Researcher: How does a small helical protein grip a surface that mixes exposed hydrophobic side chains with carboxylates, which are costly to strip of water? That is the problem at this site on a DUF1851 domain-containing protein from Actinomycetes.

The target sequence is: MFSRLLGSFPRSDVPGPEDAGRPPSGVRAVVGELAGATLADGLYRFHTAASAARADAMVLEAFPGLAGRVACFGFDWLGHQLSLDPTRGADDDPEVLLLDVAFGEVLEVPVPFSRFHDEEAVDHADAALASDFYAEWRETTAQPLAFGECAGYTTPVFLGGEDDVENLEITDLEVYWSLTAQLRQGIS

The starting minibinder, 68 residues long, is: MGKKDRKLARKFFLEFQKMDEDELKEYLAELAEEHGVSDKEAEIVIDWYDRDLEEAARVAARAVRRNR

The two are predicted to dock like this:
Amino acid sequence: MFSRLLGSFPRSDVPGPEDAGRPPSGVRAVVGELAGATLADGLYRFHTAASAARADAMVLEAFPGLAGRVACFGFDWLGHQLSLDPTRGADDDPEVLLLDVAFGEVLEVPVPFSRFHDEEAVDHADAALASDFYAEWRETTAQPLAFGECAGYTTPVFLGGEDDVENLEITDLEVYWSLTAQLRQGIS
Amino acid sequence: MGKKDRKLARKFFLEFQKMDEDELKEYLAELAEEHGVSDKEAEIVIDWYDRDLEEAARVAARAVRRNR
């Protein structure tokens, strides 16, 4: 389920979270020992059960209409959350949501969880994980992302910031999501 | 045009993944009505659709931005 993804984006020596909690369960149980892993210095991270629970809460604060539709399993270098969507697909293989706080977008990824990592994220890495933009950013930023970090927009694009590498900085994932969500809600 | 083409292209890519060719043609006809996307621009999107779906999405995003 993950061999092609790991071939394209090798696991990095970035430590996982200290408070890993219990292992993932249900549909996500196949993640196994990859829970808390970082791929390609921060391009993609697998949630642990504990970090997923915090991400679910974080997403629901930013997007309250998603109650009952969120079970995060991973996140990318821009802090986009990837979530199961139990309202779509099969009960044992739901389809995926891509959740982008910076642009206020809830996007349906039309593949089941079983095909996301080794098919969608490999065959369409730029659409799924913004991999071309990541490569540009890595030309200017050598430091790997810690598990709890992402590249966040210094000036939100919806407030006039440019969507380019000069407007990105390493930031705390949860602070970034919370602040960005509040700024978006304050202008709506 | 800002640098927002990445995000619009991502949205088009995810929509195009749901479609067959007939559905794509209907969708492009809607873009022509709503955003002024020309028949020539739509033909370029269709040409890319079978070869590289991500490039088709990028072409569509640029076409929408050009025509507002």

Modeller: Every structure and binding outcome here is a computed prediction, not a measurement. The binder lays its first helix across the site, and its fourth helix reaches target His124.

Researcher: Imagine the starting binder with p.Lys7Ser, p.Lys11Ala and p.Leu14Phe. How would its affinity compare?

Modeller: Predicted affinity is far lower, with no reliable pose. Originally, binder Lys7 pairs with target Asp100, Lys11 pairs with Glu105, and Leu14 rests on Leu107 and Val109. Losing both salt bridges may be costly, but this step cannot separate the mutations. The starting design remains the running best.

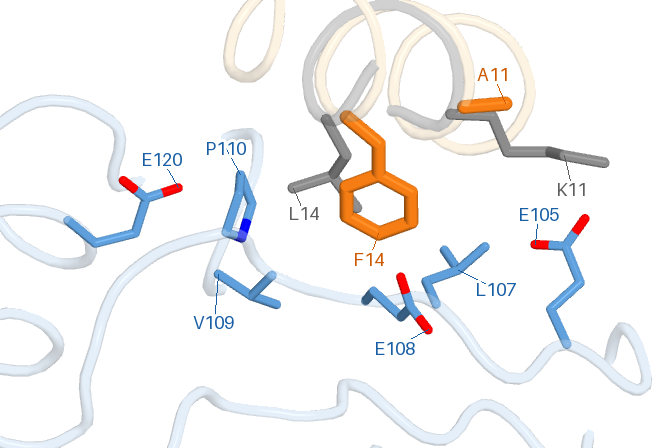
Mutations p.Leu14Phe and p.Lys11Ala are overlaid on the earlier pose near target Glu105, Leu107 and Val109, with old side chains gray, new ones orange and target residues blue. Throughout, dashed lines are the polar contacts of just the one model drawn; some don't hold up in repeat predictions, and the text doesn't count them.

Researcher: How does p.Leu14Phe alone affect the favourability of binding?

Modeller: It goes up in the prediction. The ring keeps leucine's contacts with target Leu107 and Val109 and extends to Leu98, Pro110 and Ala127, probably covering this hydrophobic patch more fully. Binder Arg10 also trades its salt bridge to target Glu105 for a hydrogen bond to His80. Phe14 is carried forward.

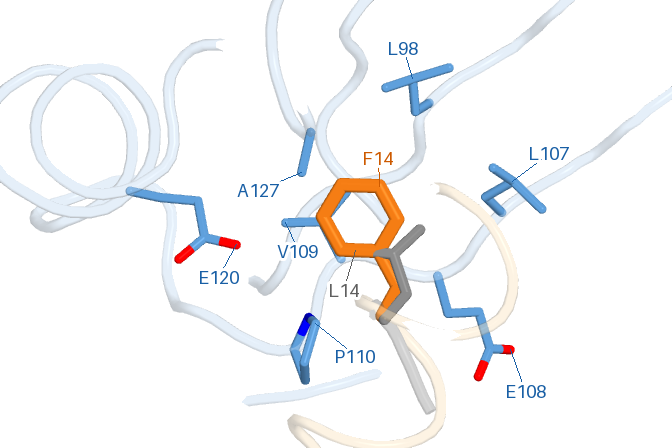
Mutation p.Leu14Phe is shown with target Leu98, Leu107, Val109, Pro110 and Ala127.

Researcher: Predict the consequence of p.Phe13Tyr for target engagement.

Modeller: Probably much weaker engagement, and no dependable pose emerges. Binder Phe13, on the first helix, lies against target His124 and Ala127. Tyrosine adds only a hydroxyl, which may be hard to accommodate in this design, though the contacts do not show why. Phe13 stays.

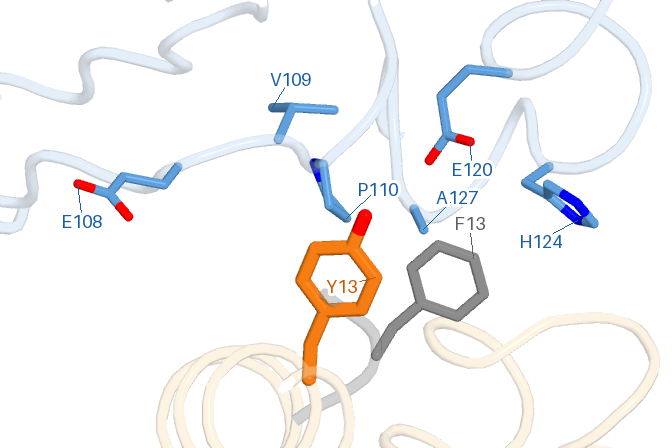
Mutation p.Phe13Tyr is shown with target Glu120, His124 and Ala127.

Researcher: Is the p.Lys7Ser variant a stronger or weaker binder than the running best?

Modeller: Far weaker, as modelled, with no settled placement. In the running best, binder Lys7 lies along target Phe103 and forms a salt bridge with Glu105. Serine has neither the reach nor the charge for that, so it is dropped. This mutation alone could account for the first step's result.

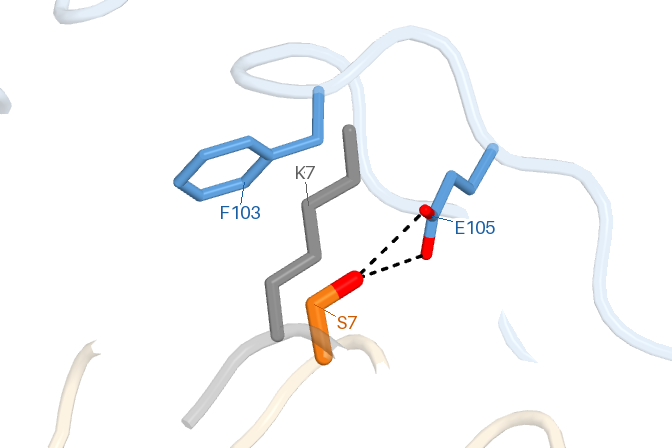
Mutation p.Lys7Ser is shown with target Phe103 and Glu105.

Researcher: Is p.Lys4Ser harmful or helpful to the complex?

Modeller: Neither; it is predicted to be roughly neutral. Binder Lys4, in the N-terminal loop, has no lasting target contact, and serine only grazes target Asp163. This lysine's charge seems dispensable, but the running best is unchanged.

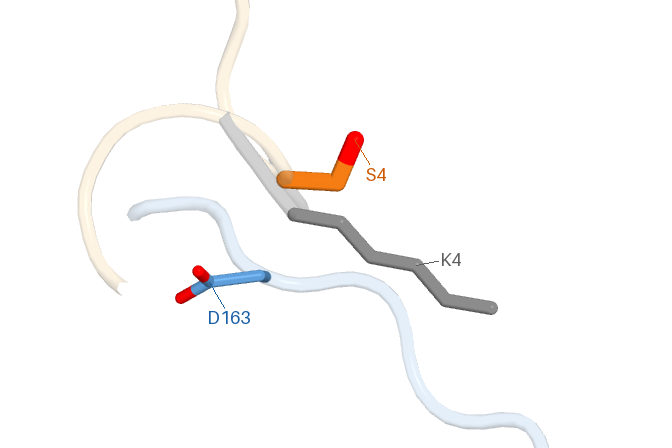
Mutation p.Lys4Ser is shown with target Asp163.

Researcher: If we make p.Lys7Arg, do we lose affinity?

Modeller: No, predicted affinity is kept. Arginine reproduces both the packing on target Phe103 and the salt bridge to Glu105, suggesting that either long, positive side chain serves. With no gain, Lys7 stays.

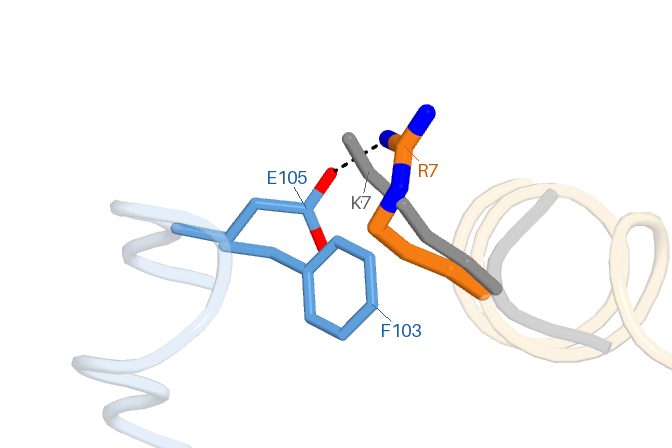
Mutation p.Lys7Arg is shown with target Phe103 and Glu105.

Researcher: Imagine the running best with only p.Phe13Arg. How would affinity compare?

Modeller: It is expected to be much lower, and the binder cannot be placed with confidence. Arginine puts a charged, strongly hydrated group where a nonpolar ring meets target His124 and Ala127, which plausibly spoils that packing. It is set aside.

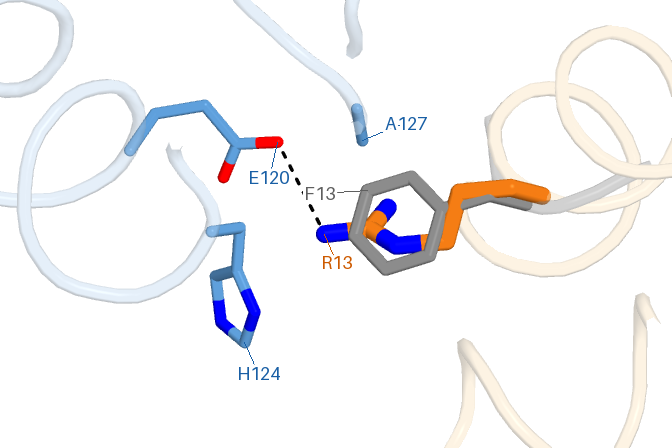
Mutation p.Phe13Arg is shown with target Glu120, His124 and Ala127.

Researcher: What does p.Lys7Asn do to the favourability of binding?

Modeller: Computed favourability drops sharply, again without a trustworthy pose. Asparagine can hydrogen-bond but, like serine, is short and neutral. Spanning target Phe103 to reach a carboxylate apparently takes length, charge or both. Lys7 remains.

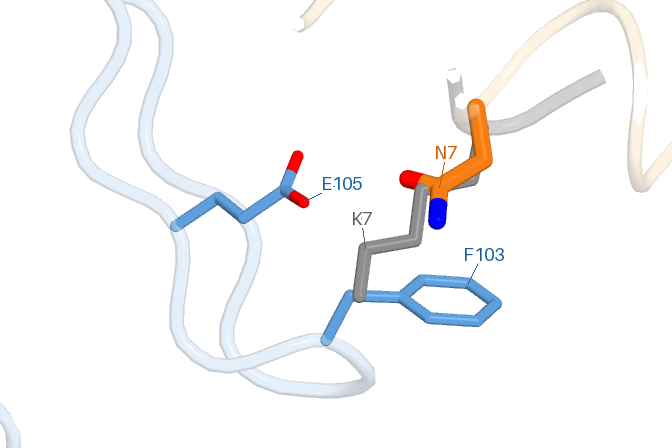
Mutation p.Lys7Asn is shown with target Phe103 and Glu105.

Researcher: What do you predict for engagement with p.Gln17Arg, p.Ile44Ala and p.Asp47Tyr together?

Modeller: Probably no change. Position 17, on the binder's first helix, still touches target Pro110, and its hydrogen bond to Glu120 becomes a salt bridge. Positions 44 and 47, on the third helix, make no steady contact before or after. Binder Arg10 switches back from target His80 to Glu105, while Phe14 slips off Leu98 and Pro110, so gains and losses may cancel. None of these mutations is kept.

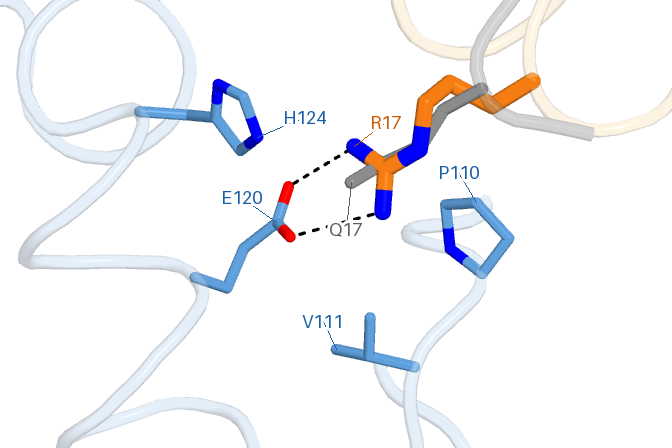
Mutation p.Gln17Arg is shown with target Pro110 and Glu120.

Researcher: Is a variant with p.Lys4Ser, p.Arg10Gln and p.Phe13Tyr stronger or weaker than the running best?

Modeller: Stronger, by prediction, and it becomes the running best. In the first helix, Gln10 gives up arginine's contacts with target His80 and Leu98, keeps Leu107 and hydrogen-bonds to the Ala127 backbone. Binder Tyr13 retains the packing on target His124 and Ala127 and adds a hydrogen bond to Glu120. Ser4 has no steady contact. Elsewhere, binder Arg6 gains a hydrogen bond to target Tyr153 and Lys11 a salt bridge to Glu105, while Phe14 leaves Leu98 and Ala127.

Since Tyr13 alone fares badly and Ser4 alone is neutral, Gln10 may be what lets the tyrosine fit. No variant isolates it, however, so the credit belongs to the combination.

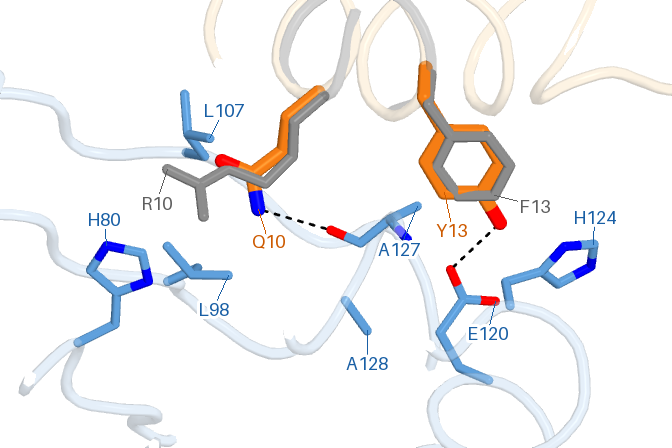
Mutations p.Arg10Gln and p.Phe13Tyr are shown with target His80, Leu107, Glu120, His124 and Ala127.

Researcher: Does p.Tyr13Leu harm or help the complex?

Modeller: Neither, according to the prediction. Leucine loses target Glu120 but still covers His124 and Ala127, and binder Gln10 and Phe14 settle against that alanine. Nonpolar packing seems to matter more here than the hydroxyl's bond. Tyr13 is retained.

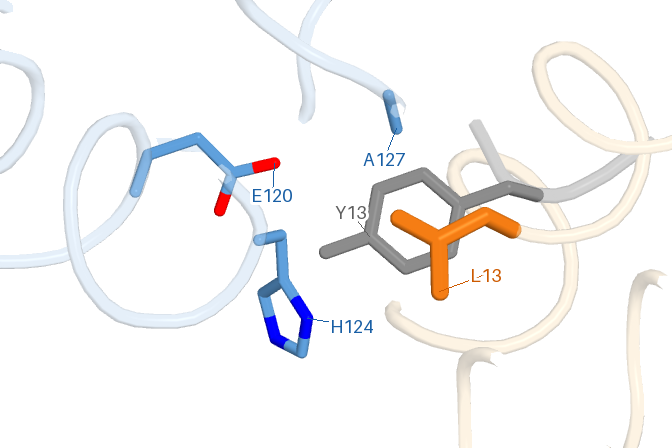
Mutation p.Tyr13Leu is shown with target Glu120, His124 and Ala127.

Researcher: Do we lose affinity with p.Lys18Gln?

Modeller: No, modelled affinity holds. At this first-helix position, glutamine keeps the contact with target Pro110 but loses the salt bridge to Glu108. That pair probably adds little, as is common when water competes for both charges. The running best keeps Lys18.

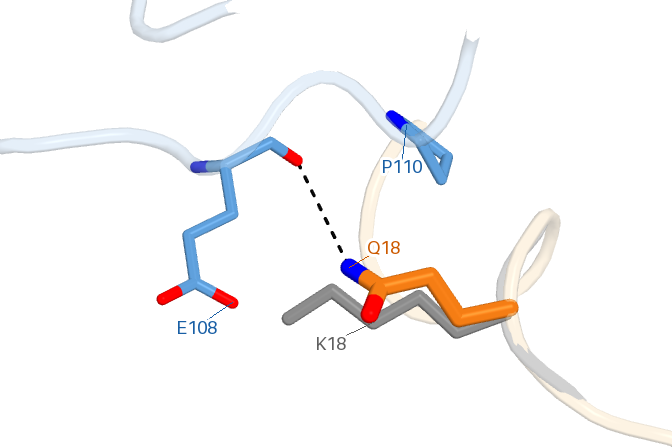
Mutation p.Lys18Gln is shown with target Glu108 and Pro110.

Researcher: Picture the running best with just p.Glu54Arg. How does its affinity compare?

Modeller: Predicted affinity is lower. Binder Glu54, on the fourth helix, sits close to the like charge of target Asp126, and arginine turns that into a salt bridge. But it forfeits glutamate's packing on His124 and its hydrogen bonds to His124 and the Ala127 backbone, which seem to be worth more. Binder Lys7 also replaces Lys11 as the partner of target Glu105. Glu54 stays.

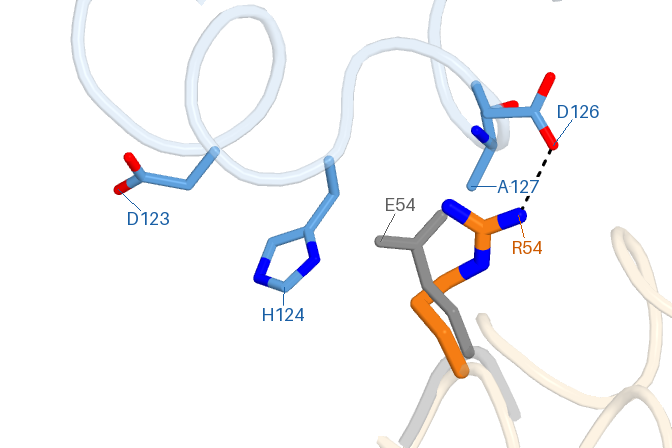
Mutation p.Glu54Arg is shown with target His124, Asp126 and Ala127.

Researcher: How is the favourability of binding affected by combining p.Lys3Arg, p.Glu54Arg and p.Arg58Met?

Modeller: It goes down in the model. Binder Arg54 again pairs with target Asp126 at the expense of the same hydrogen bonds. In the binder's N-terminal loop, Arg3 loses lysine's salt bridge to target Asp164 and only brushes Asp163. On the fourth helix, Met58 gives up a marginal contact with target Asp126. Arg54 could explain the decline by itself; the others do not rescue it, and none is adopted.

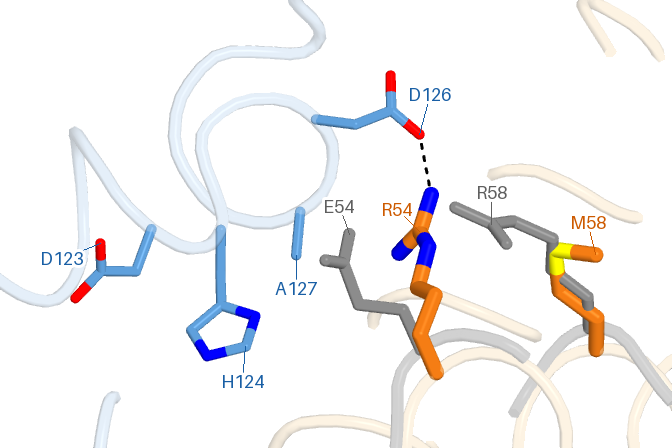
Mutations p.Glu54Arg and p.Arg58Met are shown with target His124, Asp126 and Ala127.

Researcher: What consequence do you predict for engagement from p.Gly2Ile?

Modeller: Probably stronger engagement. Glycine, in the binder's N-terminal loop, has no stable target contact, whereas isoleucine packs against target Phe103 and Glu105. Binder Ser4 now also touches Phe103 and hydrogen-bonds to Asp163, although Lys3 stops packing on Asp164. The branched hydrophobe likely anchors a loose end, and it is carried forward.

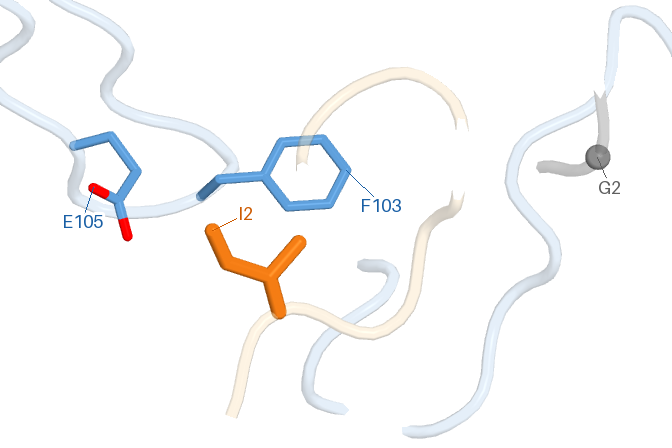
Mutation p.Gly2Ile is shown with target Phe103 and Glu105, with the old binder overlaid on the new pose.

Researcher: Which design is best overall?

Modeller: That one, carrying p.Gly2Ile, p.Lys4Ser, p.Arg10Gln, p.Phe13Tyr and p.Leu14Phe. It is predicted to bind far better than the start, with a confidently modelled interface.

Its sequence is: MIKSDRKLAQKFYFEFQKMDEDELKEYLAELAEEHGVSDKEAEIVIDWYDRDLEEAARVAARAVRRNR

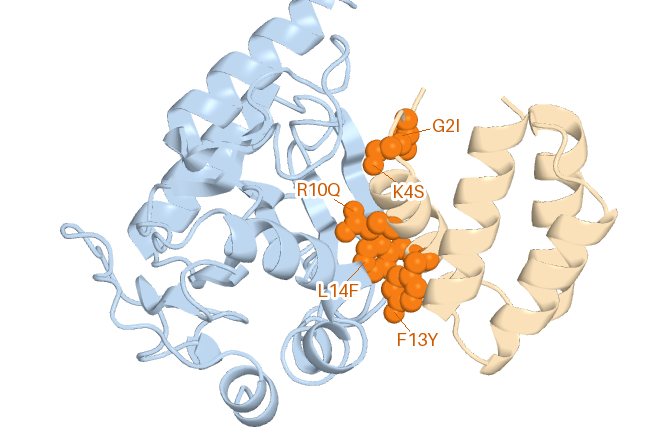
The whole final complex is shown with the target pale blue, the binder pale orange and side chains that differ from the start as orange spheres.

Researcher: So what does this target want from a binder?

Modeller: The predictions favor hydrophobic cover: phenylalanine at binder position 14 over target Leu107, Val109 and Pro110, and isoleucine at position 2 against Phe103. Position 13 suits a sizeable uncharged side chain on target His124 and Ala127, with tyrosine working only in designs that also carry Gln10 and Ser4. Position 7 needs lysine or arginine to cross target Phe103 toward Asp100 or Glu105, and position 54 prefers glutamate, hydrogen-bonded to His124 and the Ala127 backbone.

They argue against short neutral residues at position 7, arginine at 13, and trading position 54's hydrogen bonds for a charge pair. Despite the target's many carboxylates, salt bridges from binder positions 17 and 18 bring no clear predicted benefit.